# Fitting a minibinder to a bacterial amidase

This site on a bacterial N-acetylmuramoyl-L-alanine amidase poses a mixed chemical problem. It is built mostly from loops, with acidic, basic and aromatic side chains close together, so a binder must accommodate both signs of charge while compensating polar groups for the water they lose. All structures and outcomes here are computed predictions, and none comes from an experiment.

Target sequence: MKVAVIIGHSETSKGARNSSYDVSEFDFNQKLAHDIEHNFWKLNPEDEIIVVYRENGYKNLPQEINELNPDLIVSLHCNAFDTEAFGCEMLYYYKSEKSKEVARLFQNHLVQRLDNRDRGIKSRTVEDRGGYLLRYTKAPCIICEPFFIDNDDDFLRADECFLNGDLTRWFCEAIDLSLKYLKGHRMITINFNVRKENE

Starting minibinder, 87 residues: MKLSFEELKDFISKNKDKIDEDGKRALVSMARRLRDGDDDDDEDYIWIIVVFKKNEILKEIWKKYEKLPNTKEEKDAMTEVVKKIVR

In silico complex, binder last:
């Protein structure tokens, strides 16, 4: 199976940042995405990670992702608000049951591992933040916001887990859990078709 | 100029209770993006525009902000003030 790991924002428009440590959303998630790609084979040598940059803008991103024909799409972001908000959340398109389950798998795993506030999984319409990507990608797609980058304590916890390799491993584990879910769903469909034909 | 900036701060402070959490997040995000010069082809900007179209207080804040000279120093100051006001 093929997983597209999208780095949120871009080199020229880096998203939110932590002012104290001068780390942008794009810079953090660029490093995380490549670490995921480099380490995923340790859990799952048969499935591949493709790191995706926003080369041609956000408007074109869903079409470019769809041309890769991924089985799962994971968009890496960081949350931000007023420097005091904190916690983990995952976003999914409100009509996608598969994306909802992937969001739940990621949320439960990362909340436990980071020991962060559980902000829940959030459904998105096309007009909501991130909804365009979620709506116009064909494969199951989630947006990950595991911490608030503008909250120093939330950032430092996540950054320490990144530097020691734990955050990368936890993302790889969440991806692997999601691929197992998606493979099991495909096997159930095949079994129904075979039984129906034999009757 | 400075009076206009103080008037904008006062307007936000007096009306923050009429702005829901989604609107407060959009206001902070807009101020940050204007400070940093972020690309309009971005999911945050698209969302901010939708939120601002639906909220009359946010529309008025935007109209007042557009009348300011908006130097880099003023954008930095506005971002930090907006973060504190919306808490």
């Amino acid at each position: 199976m093929k997983v597209a790991v999208i780095i949120g924002h871009s080199e020229t428009s880096k998203g939110a940042r932590n002012s104290s440590y001068d780390v942008s959303e794009f810079d953090f998630n660029q490093k995380l995405a490549h670490d995921i790609e480099h380490n995923f084979w340790k859990l799952n040598p048969e499935d591949e990670i493709i790191v995706v940059y926003r080369e041609n803008g956000y408007k074109n991103l869903p079409q470019e992702i769809n041309e890769l024909n991924p089985d799962l799409i994971v968009s890496l972001h960081c949350n931000a608000f007023d420097t005091e908000a904190f916690g983990c959340e995952m976003l999914y398109y409100y009509k996608s049951e598969k994306s909802k389950e992937v969001a739940r798998l990621f949320q439960n795993h990362l909340v436990q591992r980071l020991d962060n506030r559980d902000r829940g999984i959030k459904s998105r319409t096309v007009e909501d933040r991130g909804g365009y990507l979620l709506r116009y990608t064909k494969a199951p797609c989630i947006i990950c916001e595991p911490f608030f980058i503008d909250n120093d304590d939330d950032f430092l916890r996540a950054d320490e887990c990144f530097l020691n390799g734990d955050l990368t491993r936890w993302f790889c584990e969440a991806i692997d859990l999601s691929l197992k879910y998606l493979k099991g769903h495909r096997m159930i469909t095949i079994n129904f078709n075979v039984r129906k034909e034999n009757e | 100029m400075k009076l206009s900036f103080e008037e904008l701060k006062d307007f936000i402070s007096k009306n923050k209770d009429k702005i829901d959490e989604d609107g407060k997040r959009a206001l902070v995000s807009m101020a940050r993006r204007l400070r940093d010069g972020d690309d309009d082809d971005d999911e945050d900007y698209i969302w901010i525009i939708v939120v601002f179209k639906k909220n009359e207080i946010l529309k008025e804040i935007w109209k007042k902000y557009e009348k300011l000279p908006n130097t880099k120093e003023e954008k930095d100051a506005m971002t930090e003030v907006v973060k504190k006001i919306v808490r």

Each candidate makes edits to the parent, the best binder so far.

## Candidate 1: Glu21Asp and Asp44Tyr

Binder Glu21 grazes target Arg119, and binder Asp44 lightly touches target His9 and Arg129. Predicted affinity falls sharply. No reliable binding pose emerges, leaving the cause unclear, and both edits are dropped.

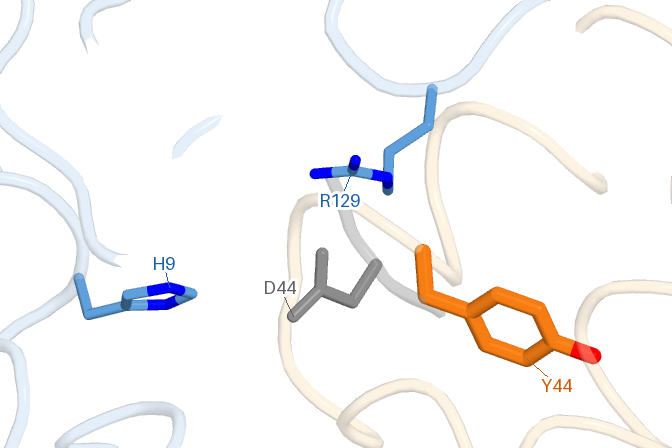
Asp44Tyr near target His9 and Arg129, with the old side chain gray, the new one orange and target residues blue. Here and below, any dashes link polar atoms that lie close in one sampled model; a bond that most other predictions lack is treated as absent in the text.

## Candidate 2: Lys54Arg

Binder Lys54 forms a salt bridge with target Glu127. Predicted binding is essentially unchanged. Arginine keeps the bridge, suggesting that either cation serves, and the parent stands.

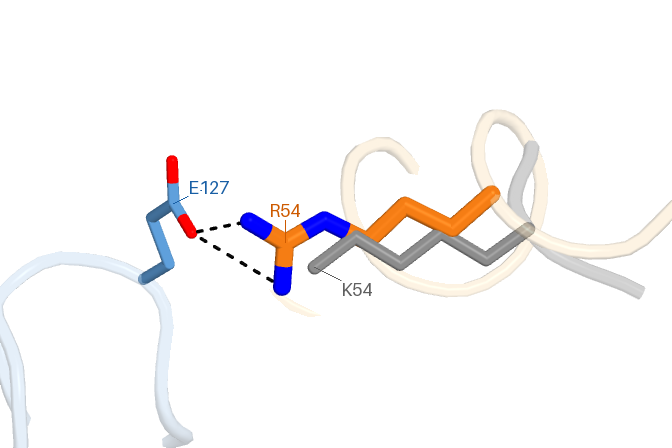
Lys54Arg beside target Glu127.

## Candidate 3: Val50Ala

Val50, in binder helix 3, rests against target Glu127. Predicted affinity holds steady. Alanine still reaches Glu127, so valine's extra methyl groups seem dispensable, though the parent keeps them.

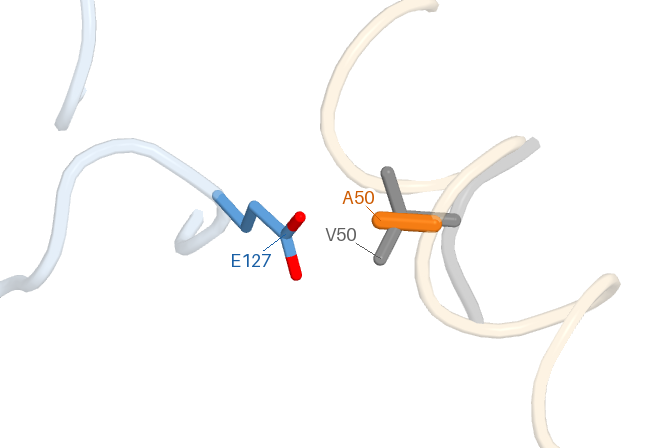
Val50Ala beside target Glu127.

## Candidate 4: Trp47Tyr and Arg87Glu

Binder Trp47 lies against target Asp128 and Arg129. The binder's terminal Arg87 hydrogen-bonds to the target's Asp82 backbone and Thr83, and pairs with its Glu84. The edits are predicted to impair binding severely and are discarded. No dependable pose remains. Placing glutamate beside an acidic loop plausibly causes repulsion, but the smaller ring may also cost packing.

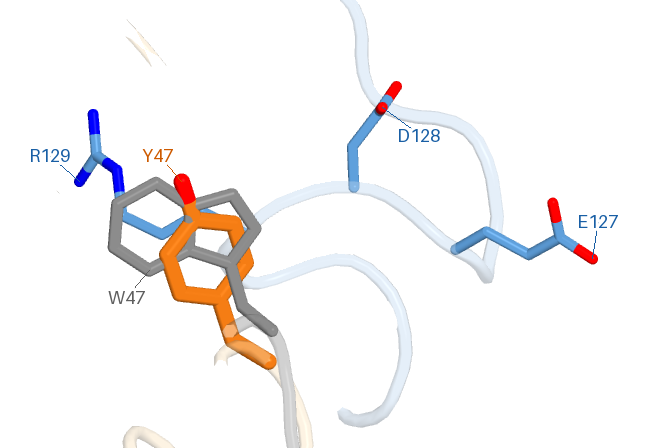
Trp47Tyr with target Glu127, Asp128 and Arg129.

## Candidate 5: Asp42Val and Glu43Leu

Both binder acids form salt bridges with target Arg54, and they hydrogen-bond to target His9 and His77, respectively. The predicted effect is strongly negative, so the acids stay. The candidate cannot be placed confidently, probably because hydrocarbon side chains cannot satisfy this polar cluster.

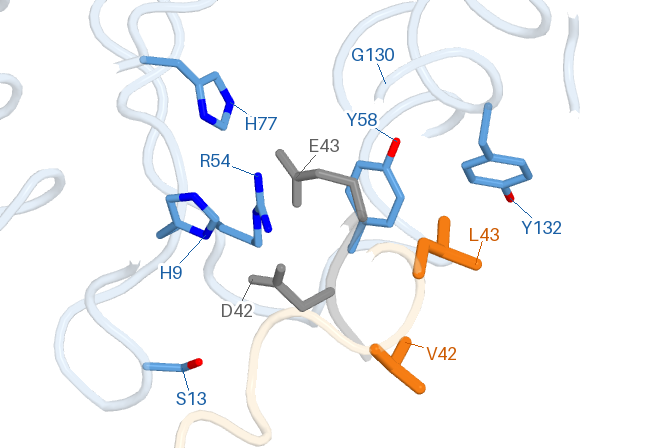
Asp42Val and Glu43Leu laid onto the parent's pose, near target His9, Arg54, Tyr58 and His77.

## Candidate 6: Ile46Met

Ile46, in binder helix 3, contacts target Tyr58. Predicted affinity rises, and Met46 joins the parent. Methionine touches target Lys59 and Tyr132 as well as Tyr58. Its longer, flexible chain likely reaches aromatic surface that branched isoleucine cannot.

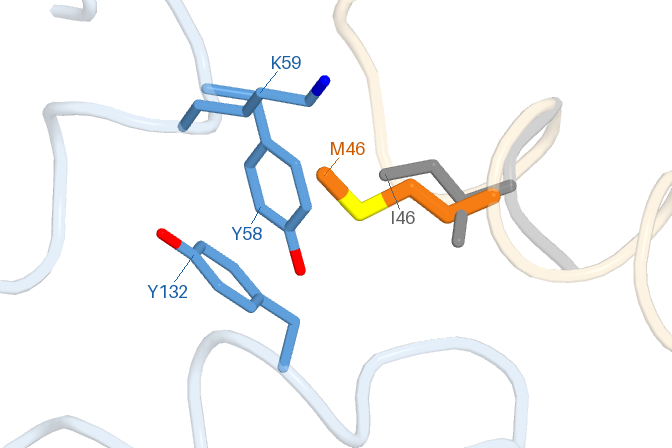
Ile46Met with target Tyr58, Lys59 and Tyr132.

## Candidate 7: Arg25Lys and Arg87Asn

Binder Arg25 hydrogen-bonds to target Asn79 and leans on Phe81, despite the target's nearby Arg119 and Arg129. Binder Arg87 holds the target's Asp82–Glu84 loop. Predicted affinity decreases greatly, and neither edit is kept. Lys25 retains only the Phe81 contact and Asn87 has no lasting partner. Lost guanidinium interactions probably outweigh a new salt bridge from binder Asp44 to target Arg129.

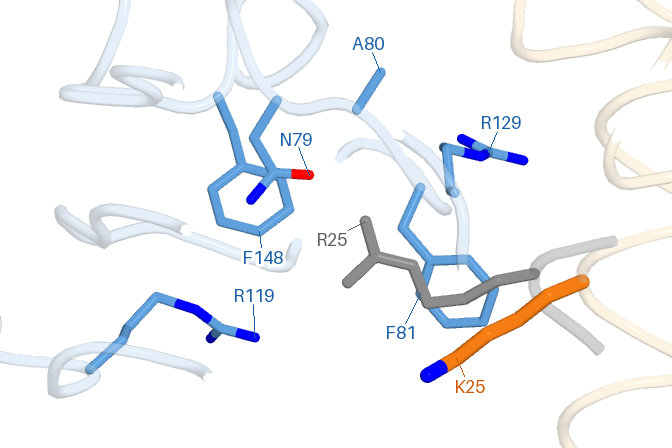
Arg25Lys near target Asn79, Phe81, Arg119 and Arg129.

## Candidate 8: Val28Phe and Lys83Arg

Binder Val28 sits against target Phe81, while binder Lys83 skims target Phe81, Asp82 and Thr83. The pair is predicted to diminish binding and is set aside. Phe28 still meets Phe81, Arg83 stays peripheral, and binder Asp36 gains a salt bridge with target Arg17. These contacts do not explain the decline.

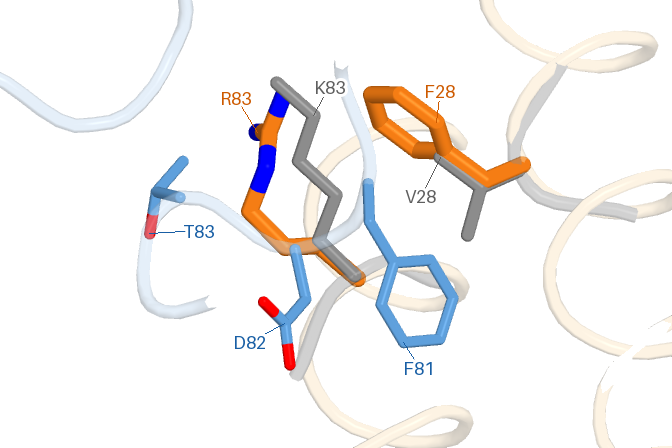
Val28Phe and Lys83Arg with target Phe81, Asp82 and Thr83.

## Candidate 9: Val50Asn

Binder Val50 offers target Glu127 a nonpolar contact. The predicted effect is neutral, so valine stays. Asparagine keeps the contact and hydrogen-bonds to the Glu127 backbone, while binder Asp42 regains its links to target His9 and Arg54. The cost of desolvating the amide may offset these gains.

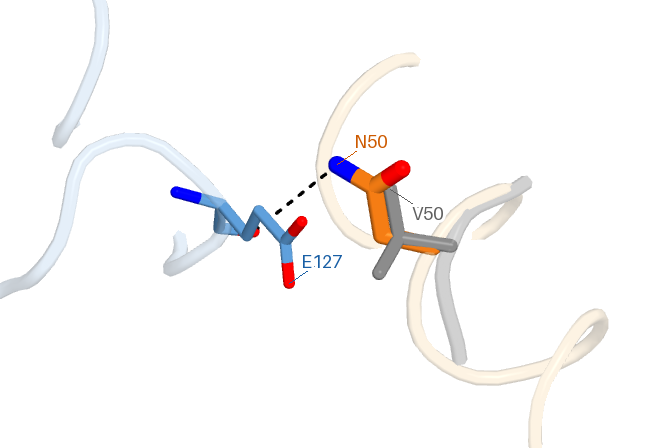
Val50Asn beside target Glu127.

## Candidate 10: Asp41Asn and Val86Ile

Asp41, in a binder loop, nestles against target Gly57, Tyr58 and Lys59, hydrogen-bonding to the backbone of the latter two. Binder Val86 touches target Phe81. Predicted affinity falls, and the parent stands.

Ile86 keeps its contact, but Asn41 makes only a backbone-to-backbone bond with Tyr58. Binder Asp39 and Met46 also lose target Ser13 and Lys59, respectively. A carboxylate probably suits the backbone NH groups better, although the edits are not tested separately.

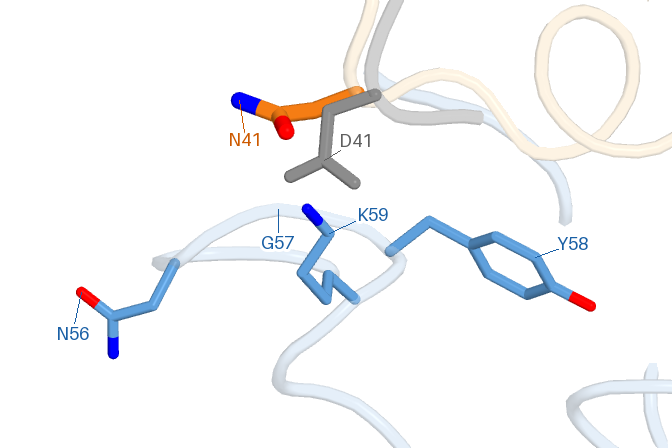
Asp41Asn with target Asn56, Gly57, Tyr58 and Lys59.

## Candidate 11: Asp38Ser and Asp41Ser

Binder Asp38 brushes target Ser13, while binder Asp41 engages the target backbone at Tyr58 and Lys59. These edits are predicted to impair binding and are dropped. Ser38 remains marginal, Ser41 touches only target Gly57, and binder Asp39 again loses its bond to Ser13. Serine seems too short to stand in for Asp41.

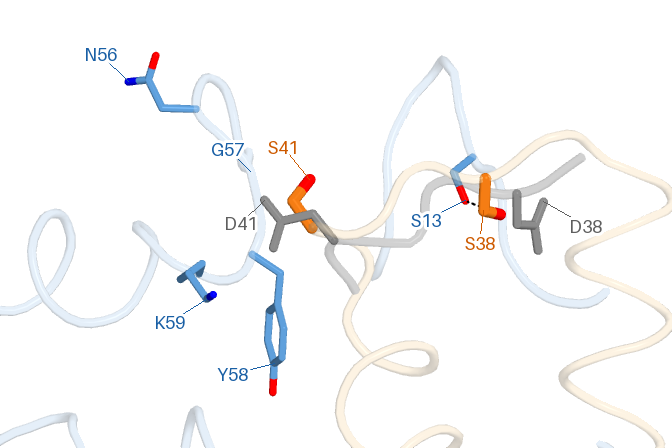
Asp38Ser and Asp41Ser near target Ser13, Gly57, Tyr58 and Lys59.

## Candidate 12: Arg25Lys and Glu43Arg

Binder Arg25 contacts target Asn79 and Phe81, and binder Glu43 engages target Arg54, Tyr58 and His77. Predicted affinity decreases steeply, and neither edit is retained. No trustworthy pose results. Arg43 would plausibly repel target Arg54, though Arg25Lys may share responsibility.

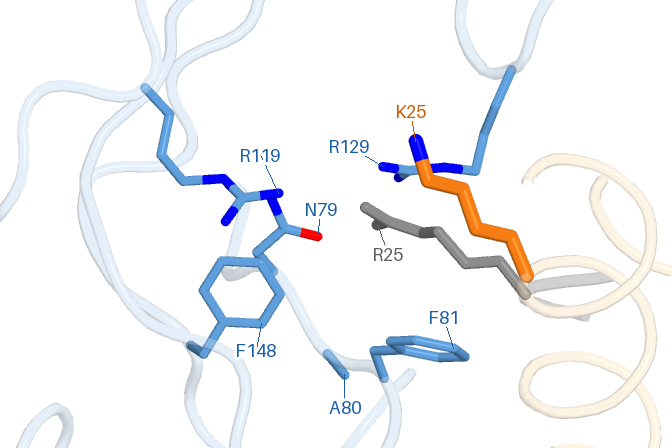
Arg25Lys laid onto the parent's pose, near target Asn79, Phe81, Arg119 and Arg129.

## Candidate 13: Val50Ile and Val82Ile

Binder Val50 touches target Glu127, whereas Val82, in binder helix 5, has no persistent target contact. The pair is predicted to boost binding and is carried forward. Ile50 still meets Glu127, Ile82 stays off the target, and binder Asp44 gains a salt bridge with target Arg129. Fuller packing at the interface or within the binder may help, but neither edit can be credited alone.

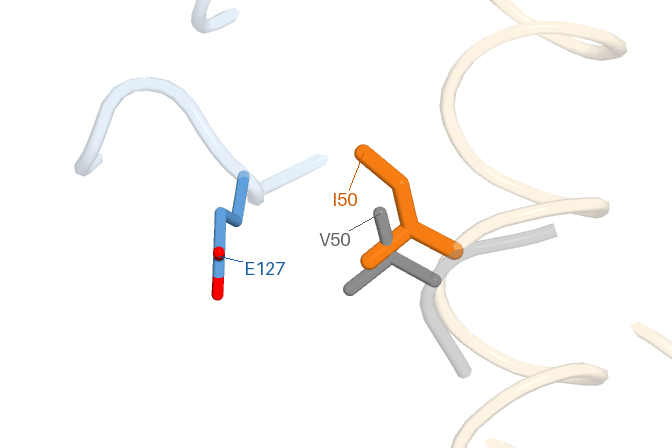
Val50Ile beside target Glu127.

## Candidate 14: Lys64Arg and Lys83Ile

Lys64, in binder helix 4, lacks a stable target partner, while binder Lys83 now rests on target Asp82. Predicted affinity increases, and both edits enter the parent. Arg64 remains unengaged and Ile83 keeps the Asp82 contact, so the contacts leave the gain unexplained.

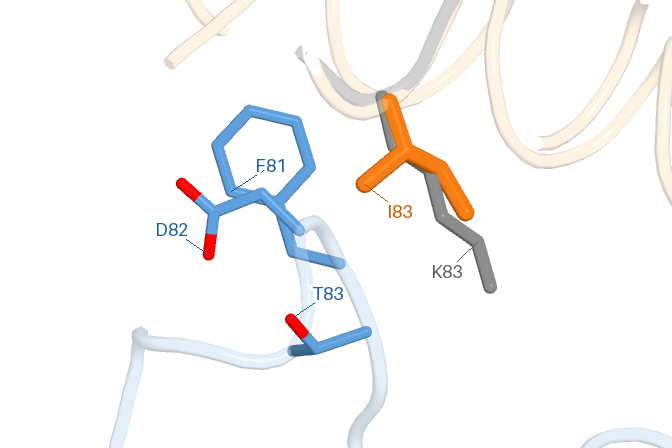
Lys83Ile with target Phe81, Asp82 and Thr83.

## Candidate 15: Arg87Val

Binder Arg87 supplies hydrogen bonds and a salt bridge to the target's Asp82–Glu84 loop. This single edit is predicted to diminish binding greatly, so arginine stays. Valine merely touches Asp82, and binder Val86 loses target Phe81. Arginine's polar network apparently also holds its neighbor in place.

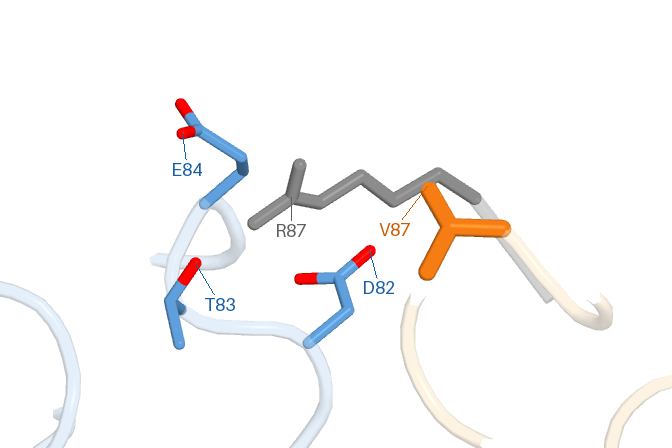
Arg87Val with target Asp82, Thr83 and Glu84.

## Candidate 16: Asp76Glu

Asp76, in binder helix 5, makes no sustained target contact. Predicted affinity hardly moves, and the edit is not adopted. Glutamate also finds no partner, consistent with a tolerant position off the interface.

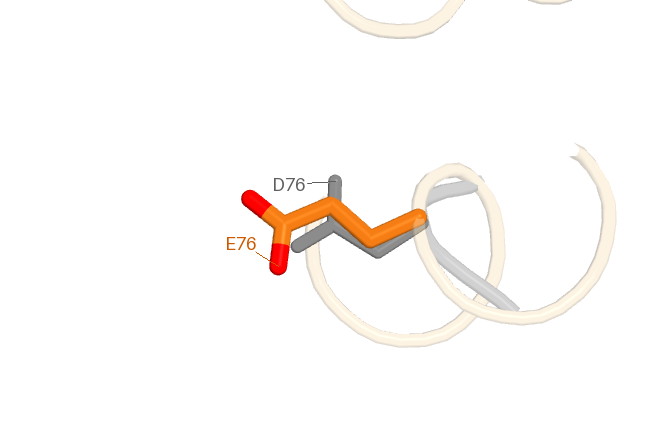
Asp76Glu, with no target residue close enough to draw.

## Candidate 17: Asp22Glu and Asp76Glu

Binder Asp22 lies near the like-charged target Asp128, and binder Asp76 is off the interface. Predicted binding stays about the same, leaving the parent in place. Glu76 remains unengaged and Glu22 is still near Asp128, so any repulsion presumably persists.

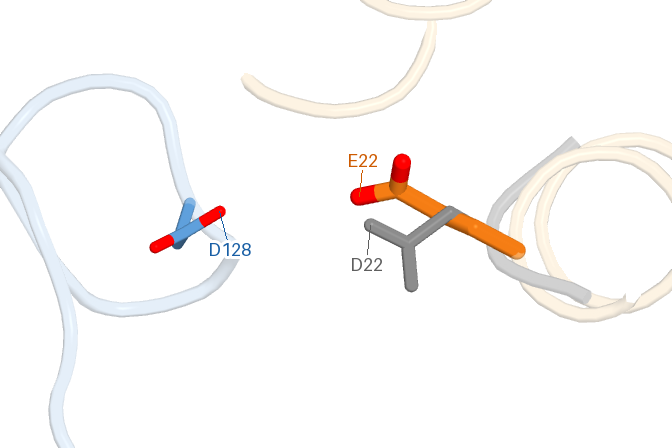
Asp22Glu beside target Asp128.

## What this target wants from a binder

The best design is candidate 14, which carries Ile46Met, Val50Ile, Lys64Arg, Val82Ile and Lys83Ile. Together these are predicted to improve binding greatly over the start.

Final sequence: MKLSFEELKDFISKNKDKIDEDGKRALVSMARRLRDGDDDDDEDYMWIIIVFKKNEILKEIWKRYEKLPNTKEEKDAMTEVIIKIVR

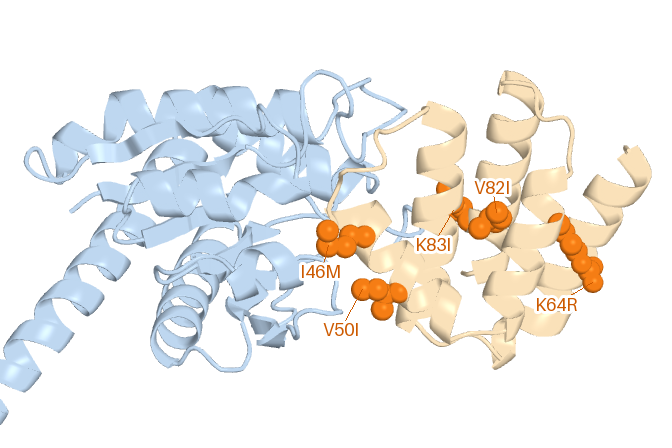
The final complex, with the target pale blue, the binder pale orange and side chains that differ from the start as orange spheres.

The predictions favor a binder with two oppositely charged anchors. One is Arg87, facing the target's Asp82–Glu84 loop, and its importance is isolated by a single edit. The other is acidic and supported by paired edits: binder Asp41 meets the target backbone at Tyr58 and Lys59, while binder Asp42 and Glu43 meet target His9, Arg54 and His77.

Around these anchors, the predictions favor a flexible methionine at binder position 46, against target Tyr58 and Tyr132. The best model also keeps binder Trp47 on target Asp128 and Arg129, and surrounds target Phe81 with binder Lys24, Arg25, Val28 and Val86. Near target Glu127 there is more freedom: binder position 54 accepts lysine or arginine, and position 50 tolerates alanine or asparagine. Isoleucines at binder positions 50, 82 and 83, like Arg64, are supported only as members of pairs.

The changes to avoid, by these predictions, are those that neutralize or reverse either anchor, even with a similarly shaped residue. Lysine at binder position 25 also warrants caution, though it is never tested alone. An added hydrogen bond or salt bridge does not by itself ensure higher predicted affinity.